Target, a polymerase nucleotidyl transferase domain-containing protein from Actinomycetota: MLVGERAEEVRVLLERLAAWAGRRPDVCALALVGSWARGAAGPTSDVDVVLLTTEPWRYVDHVDWLDDVGAVHLLQTRSWGAVTERRVALPSGLEVEFGIGSPSWASTDPVDPGTRRVVTDGLGVLHDPDGALARLVAAC

Starting binder, a 116-residue nanobody (VHH): QLQLVESGGGLVQAGGSLRLSCTASGSTFSMGWFRQGPGKEREFVAYILWNTGTTLYADSVKGRFTISRDNAKNTLYLQMNSLKSEDTAVYYCAAFSLDVEGGFVWGKGTRVTVSS

Predicted structure:
Amino acid sequence: MLVGERAEEVRVLLERLAAWAGRRPDVCALALVGSWARGAAGPTSDVDVVLLTTEPWRYVDHVDWLDDVGAVHLLQTRSWGAVTERRVALPSGLEVEFGIGSPSWASTDPVDPGTRRVVTDGLGVLHDPDGALARLVAAC
Amino acid sequence: QLQLVESGGGLVQAGGSLRLSCTASGSTFSMGWFRQGPGKEREFVAYILWNTGTTLYADSVKGRFTISRDNAKNTLYLQMNSLKSEDTAVYYCAAFSLDVEGGFVWGKGTRVTVSS
Repeated sequence: MLVGERAEEVRVLLERLAAWAGRRPDVCALALVGSWARGAAGPTSDVDVVLLTTEPWRYVDHVDWLDDVGAVHLLQTRSWGAVTERRVALPSGLEVEFGIGSPSWASTDPVDPGTRRVVTDGLGVLHDPDGALARLVAAC
Repeated sequence: QLQLVESGGGLVQAGGSLRLSCTASGSTFSMGWFRQGPGKEREFVAYILWNTGTTLYADSVKGRFTISRDNAKNTLYLQMNSLKSEDTAVYYCAAFSLDVEGGFVWGKGTRVTVSS
């Protein structure tokens, strides 16, 4: 897979995820982070997405939403403090890591130091109906 | 590297209107406007997902400002109506791109002053 072909696949994926999030009332924010957000991705880089929701159990304890986002394999689920990682694979072999957390991840009073680092490294807003990510970006 | 060129700032009386423009040198995933008033923290104004046209506005500008795009010219606009003294700020265009040149990029800003 050439870098340009992967970049187009990622663009299409992100547009799909944004539309999907818009149909889910509990999803408060969706953001691209990691190497794709920094402009440092290579052809084998996974896609890192932060999903903020009022109902984390919906995305941690269930797999039905993975079909909606186009995943064909669930590779790993790992808890890390207040965030739960779910790593999946698409048919092309592209891996996507969903970091599932509560809306408090994006708090600006104060901005959590870990969150600030993620934002300053690079964050692409995909879905933000209440403007929480936009305010977070402004504060960083 | 992606470059952003803003224009359209100036002095305007309260209640008046201005239109800001921002032209990008390449393709973007999203573009938006932020502003920083005298002695204030930078704040979000509005943004647009480039291909889908989905928009988001700060509460303080809803109903008064309209963000739009011209895909053919790679140009983002901010129509600012019913301007208030509180809207006085340097307005920054920002863009996000997935290309090799990409990442998050800021323009140099264009100054808007609203006189009472």

The site was a largely hydrophobic patch of target strands (L32 and G124 to L126), bordered by helices and by loops carrying L123 and the acidic D128. Binder F96 lay on the strands, while F29 and L98 reached the target helix around L14, and F34 and F44 met the helix bearing A134, V137 and A138. Numbering is sequential along each chain, with no antibody scheme. All structures and binding effects here were computed, not measured.

The first variant combined L49->Y and L56->Y. Binder L49 had only grazed target A18, V125 and L126, while L56 rested against D128. For this variant, the predicted affinity fell sharply from that of the starting design. No reliable complex emerged. The larger rings may have crowded the interface, but neither mutation could be blamed individually.

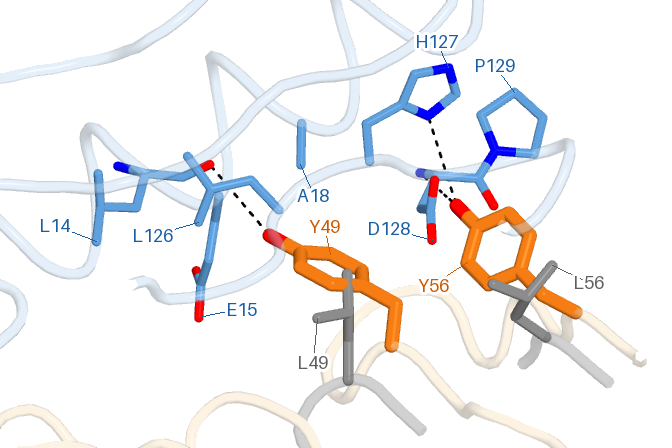
L49->Y and L56->Y near target A18, L126 and D128, with old side chains in gray, new ones in orange and target residues in blue. Here and below, any dashes link polar atoms that lie close in one sampled model; only those that persist from model to model count as bonds in the text.

Next came L98->P with G103->D. Binder L98 had leaned on target R11 and L14, and G103 sat at the fringe of A37, R38 and G39. In terms of predicted binding, the pair was a long step backward from the running best. The binder could not be placed with confidence. Proline could have distorted the loop and removed leucine's packing, and aspartate may have fitted poorly in glycine's place.

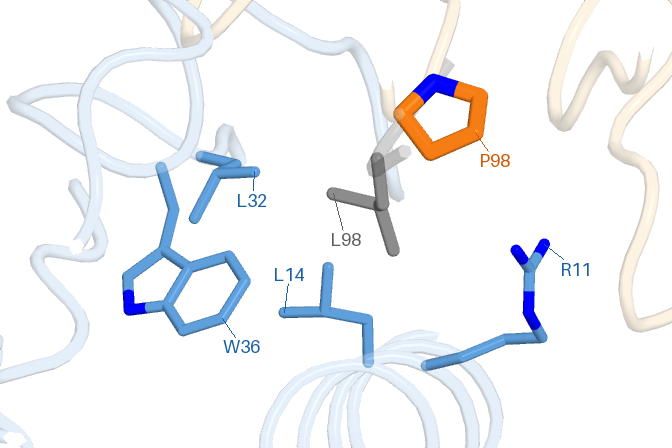
L98->P, laid onto the earlier design's pose, beside target R11, L14, L32 and W36.

Y47->H changed a binder residue that lay against target V125. The modelled complex bound about as tightly as the running best. Histidine still reached V125, so a smaller ring apparently sufficed for that contact. Tyrosine was retained.

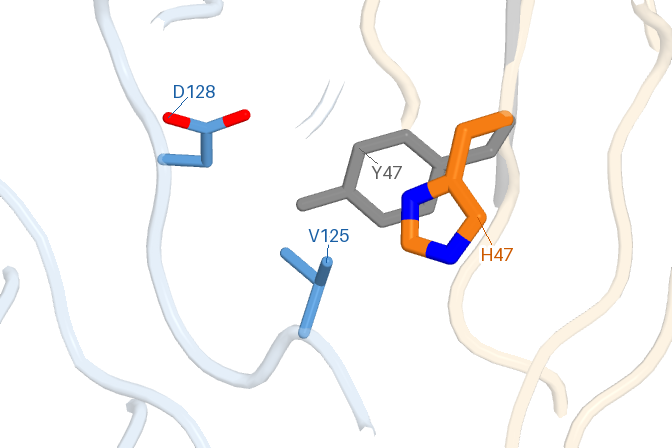
Y47->H beside target V125 and D128.

F96->Y added a hydroxyl to the binder ring nestled among target L32, A37, L123 and G124. The variant was predicted to be strongly affinity-lowering, and its binding geometry was uncertain. A likely cause was the cost of burying a polar group among nonpolar neighbors without a well-placed hydrogen-bond partner.

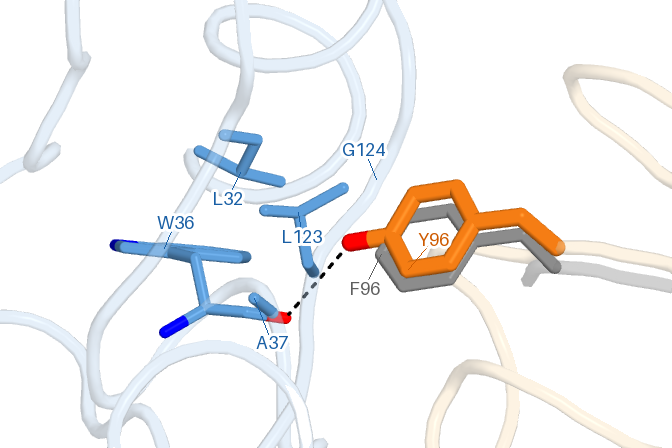
F96->Y among target L32, A37, L123 and G124.

F96->W put a larger ring among those same target residues. For this variant, the computed affinity held steady. Tryptophan kept L32, A37 and G124, traded L123 for L14, and hydrogen-bonded to the A37 backbone. Binder Y47 picked up target D128 and A134, while binder L98 lost L14. These changes may have cancelled out, and they suggested that size alone had not been tyrosine's problem. F96 stayed.

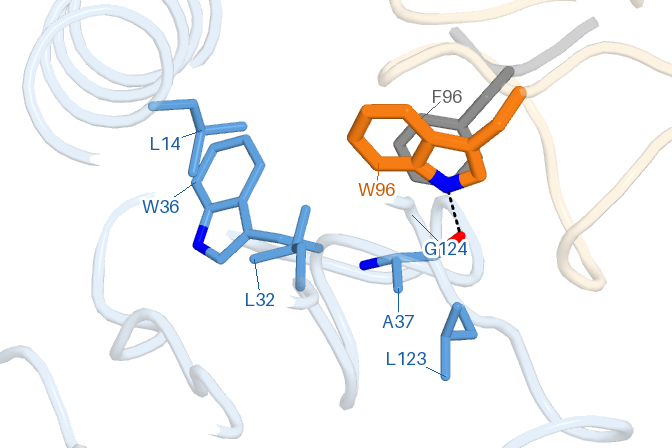
F96->W among target L14, L32, A37 and G124.

L56->D replaced the binder leucine resting on target D128. For predicted binding, it was a major step back from the running best. There was no dependable complex to inspect, but repulsion between the new carboxylate and D128 was a plausible explanation.

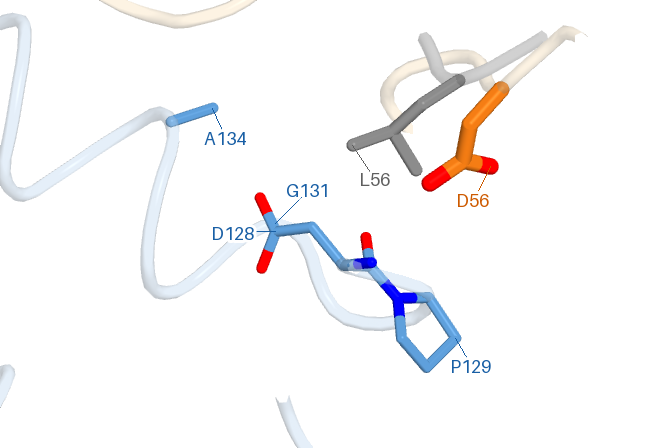
L56->D near target D128, P129 and G131.

F104->N replaced a binder phenylalanine that only brushed target L123 and V137. The complex was predicted to bind more tightly than the running best, and the mutation was carried forward. Asparagine hydrogen-bonded to the L123 backbone, although binder L56 lost its contact with target D128. A small amide that satisfied the target's main chain seemed more useful than a loosely engaged ring.

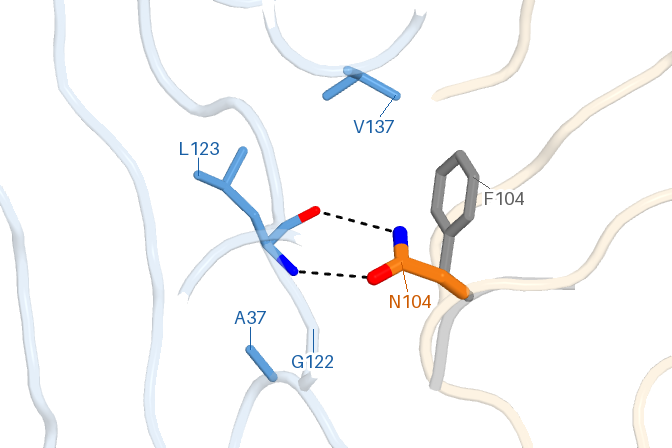
F104->N beside target G122, L123 and V137.

On that background, W50->D and N51->F came together. Binder W50 had no consistent partner on the target, while N51 touched and hydrogen-bonded to E15. The variant was computed to be affinity-enhancing and became the running best. D50 also lacked a stable contact, and F51 lay against E15 without the hydrogen bond. The ring may have covered the helix surface better, but the contributions of the two mutations were never separated.

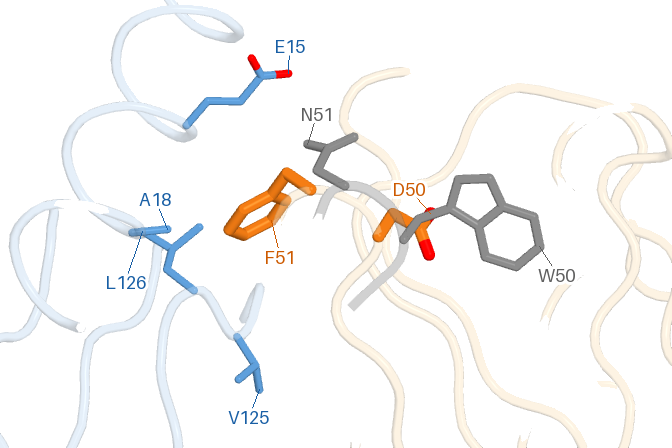
W50->D and N51->F with target E15, A18, V125 and L126.

N104->I altered the binder asparagine that bonded to the backbone of target L123. For this variant, the predicted affinity declined. Isoleucine touched target V137 instead, which apparently did not repay the lost hydrogen bond.

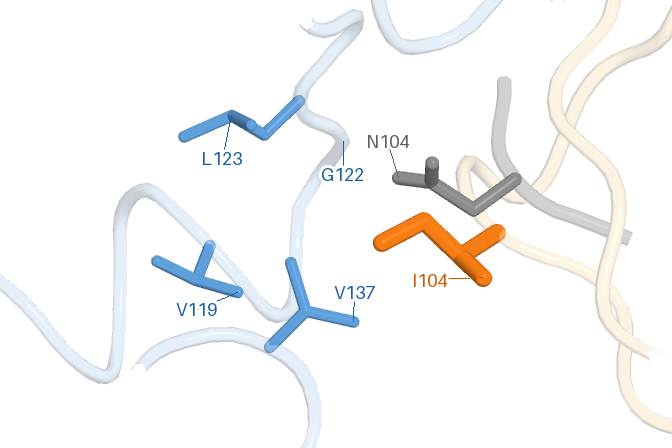
N104->I near target V119, L123 and V137.

F96->W was then paired with G103->Y. Binder F96 still sat among target L32, A37, L123 and G124, and G103 skimmed A37 to G39. In terms of modelled binding, this was a step backward. W96 hydrogen-bonded to the L123 backbone but packed only against G124, Y103 hardly engaged A37 and R38, and binder L56 lost a contact it had by then formed with target G131. Since tryptophan had been tolerated earlier, suspicion fell on Y103, though the background had also changed.

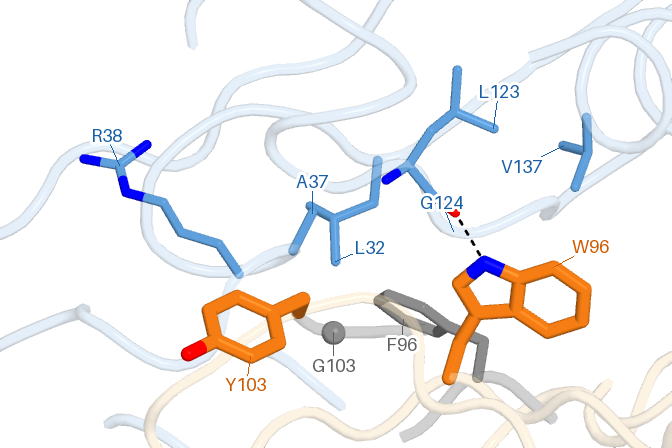
F96->W and G103->Y with target L32, A37, R38, L123 and G124.

N104->Y exchanged the binder amide bonded to target L123 for an aromatic ring. The complex was expected to bind far less tightly than the running best. Tyrosine lay against L123 and V137 without the backbone bond, and binder W106 lost its hold on V137. The ring may thus have both removed a polar anchor and displaced a neighbor.

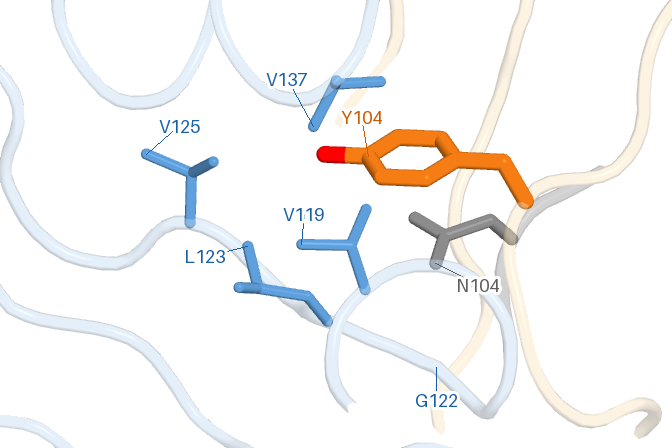
N104->Y near target L123, V125 and V137.

Y47->R placed a positive charge where the binder's ring met target V125. The variant was predicted to be heavily affinity-lowering. Arginine formed a salt bridge with target D128 and a hydrogen bond to its backbone, but the V125 contact disappeared, as did a bond from binder R42 to the backbone of target A138. Given that histidine had been tolerated, a ring on V125 probably mattered more than pairing the charge.

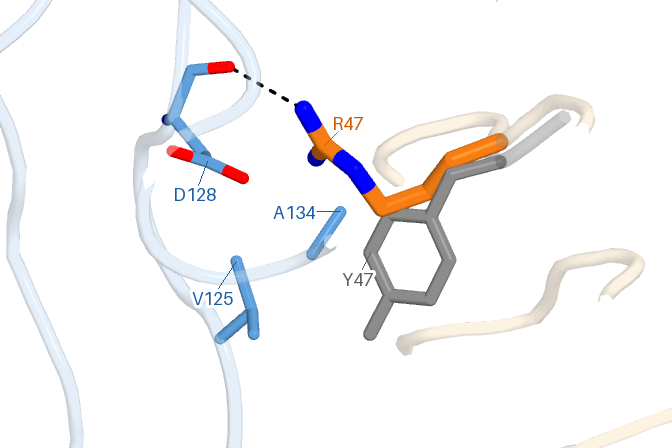
Y47->R beside target V125, D128 and A134.

G103->D was tried alone, at the binder glycine bordering target A37, R38 and G39. Its computed affinity dropped steeply, and no trustworthy placement was found. The nearby positive R38 evidently offered no rescue. Together with the G103->Y pairing, this suggested that the loop needed glycine's small size or backbone freedom.

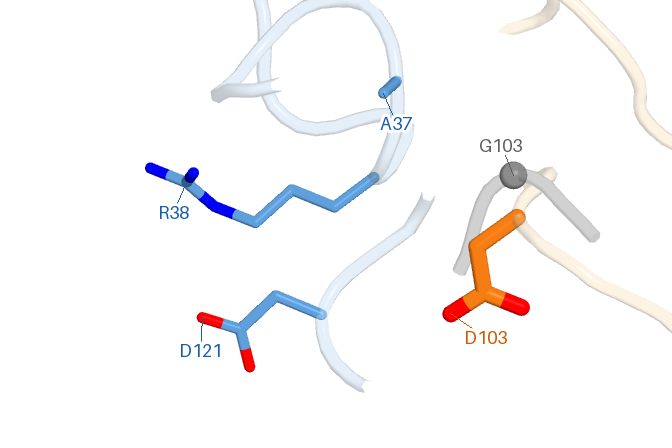
G103->D near target A37, R38 and D121.

L56->I changed the branching of the binder leucine, which now rested on target G131. For predicted binding, it was neither a gain nor a loss, and leucine stayed. Isoleucine touched D128 instead, so a medium aliphatic side chain seemed acceptable against either part of that loop.

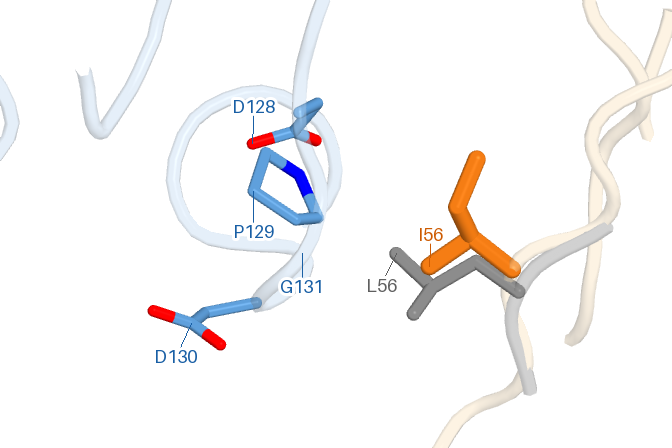
L56->I along the target loop from D128 to G131.

L56->Y was combined with D99->L. Binder L56 had touched target G131, while D99 had no lasting contact. The modelled complex bound much less tightly than the running best. Y56 lay against target D128 and P129 and hydrogen-bonded to the D128 backbone, while L99 just grazed target A7. Those contacts did not explain the loss.

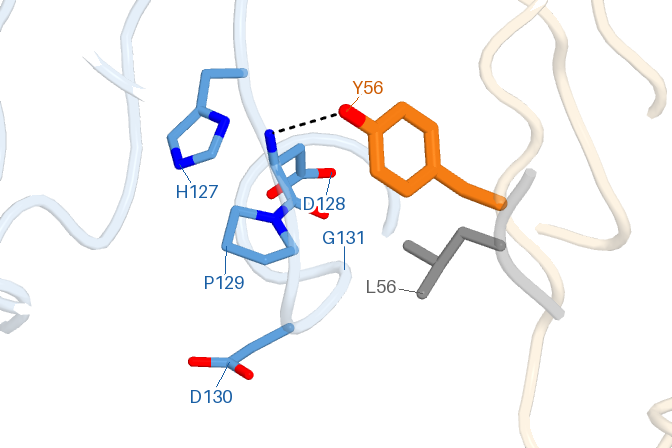
L56->Y along the target loop from H127 to G131.

F96->D came with G102->R. Binder F96 had filled the space among target L32, A37, L123 and G124, and G102 made a main-chain hydrogen bond with the backbone of R38. The variant was predicted to be severely affinity-lowering, with no convincing bound arrangement. Putting a charge on the hydrophobic patch was probably costly, though arginine could also have disturbed the loop.

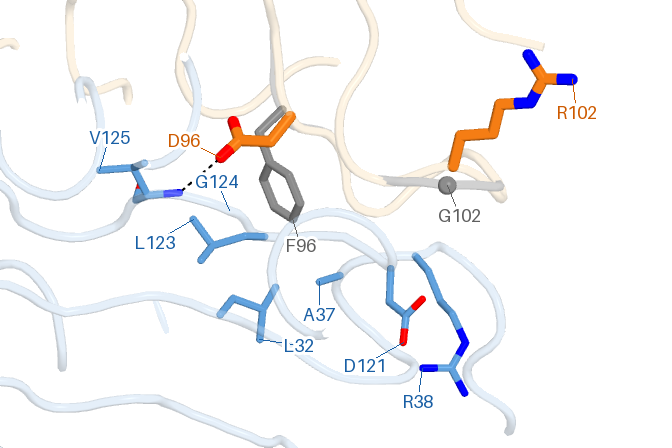
F96->D and G102->R with target L32, A37, R38, L123 and G124.

D99->G removed a binder side chain that had no regular target partner. For this variant, the predicted affinity improved, and the mutation was kept. Glycine only skirted target W36 and G39, but binder Y47 gained a hydrogen bond to the backbone of target D128. The benefit may have been indirect, with a more flexible, less charged loop letting the binder settle.

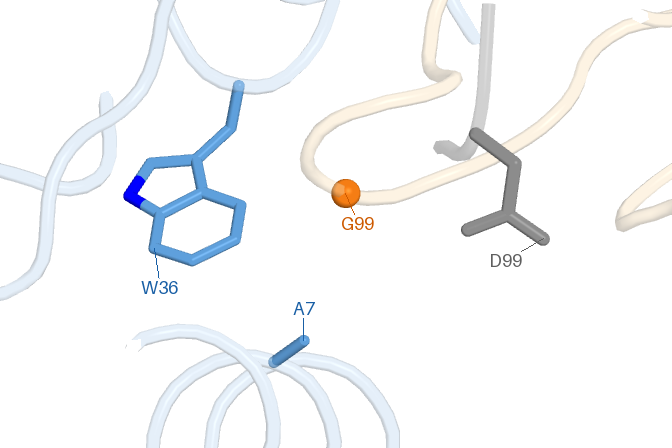
D99->G near target A7 and W36, with the old binder laid onto the new pose.

The best design overall carried W50->D, N51->F, D99->G and F104->N. It had a confidently modelled interface and was predicted to bind far better than the start: QLQLVESGGGLVQAGGSLRLSCTASGSTFSMGWFRQGPGKEREFVAYILDFTGTTLYADSVKGRFTISRDNAKNTLYLQMNSLKSEDTAVYYCAAFSLGVEGGNVWGKGTRVTVSS

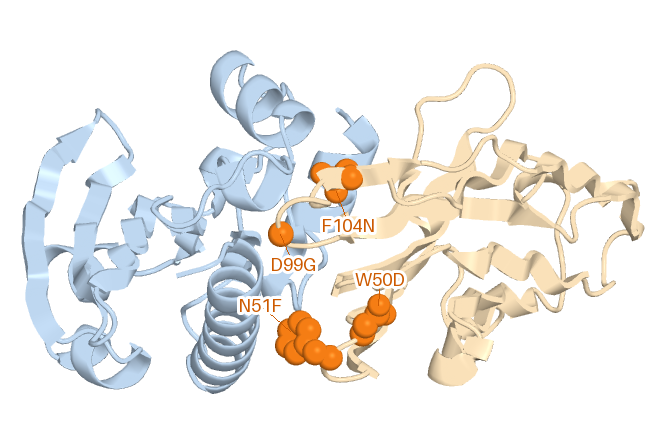
The whole final complex, with the target in pale blue, the binder in pale orange and side chains that differ from the start as orange spheres.

For this target, the predictions favored a broad hydrophobic face. Binder F96 sat among target L32, A37, L123 and G124, and Y47 held a ring on V125 while hydrogen-bonding to D128. Tryptophan and histidine, respectively, were tolerated there in the starting design. Binder F29, F51 and L98 covered the target helix from V10 to A18, while F34, F44 and W106 covered the helix from A134 to A138, though none of these was varied alone.

Around that face, the predictions favored asparagine at binder position 104 to bond with the target's L123 backbone, leucine or isoleucine at 56, and glycine at 99 and 103, the latter finally bonding main chain to main chain with target A37. They disfavored tyrosine at 96, acids at 56 or 103, bulky hydrophobic residues at 104, and giving up the ring at 47 for a salt bridge.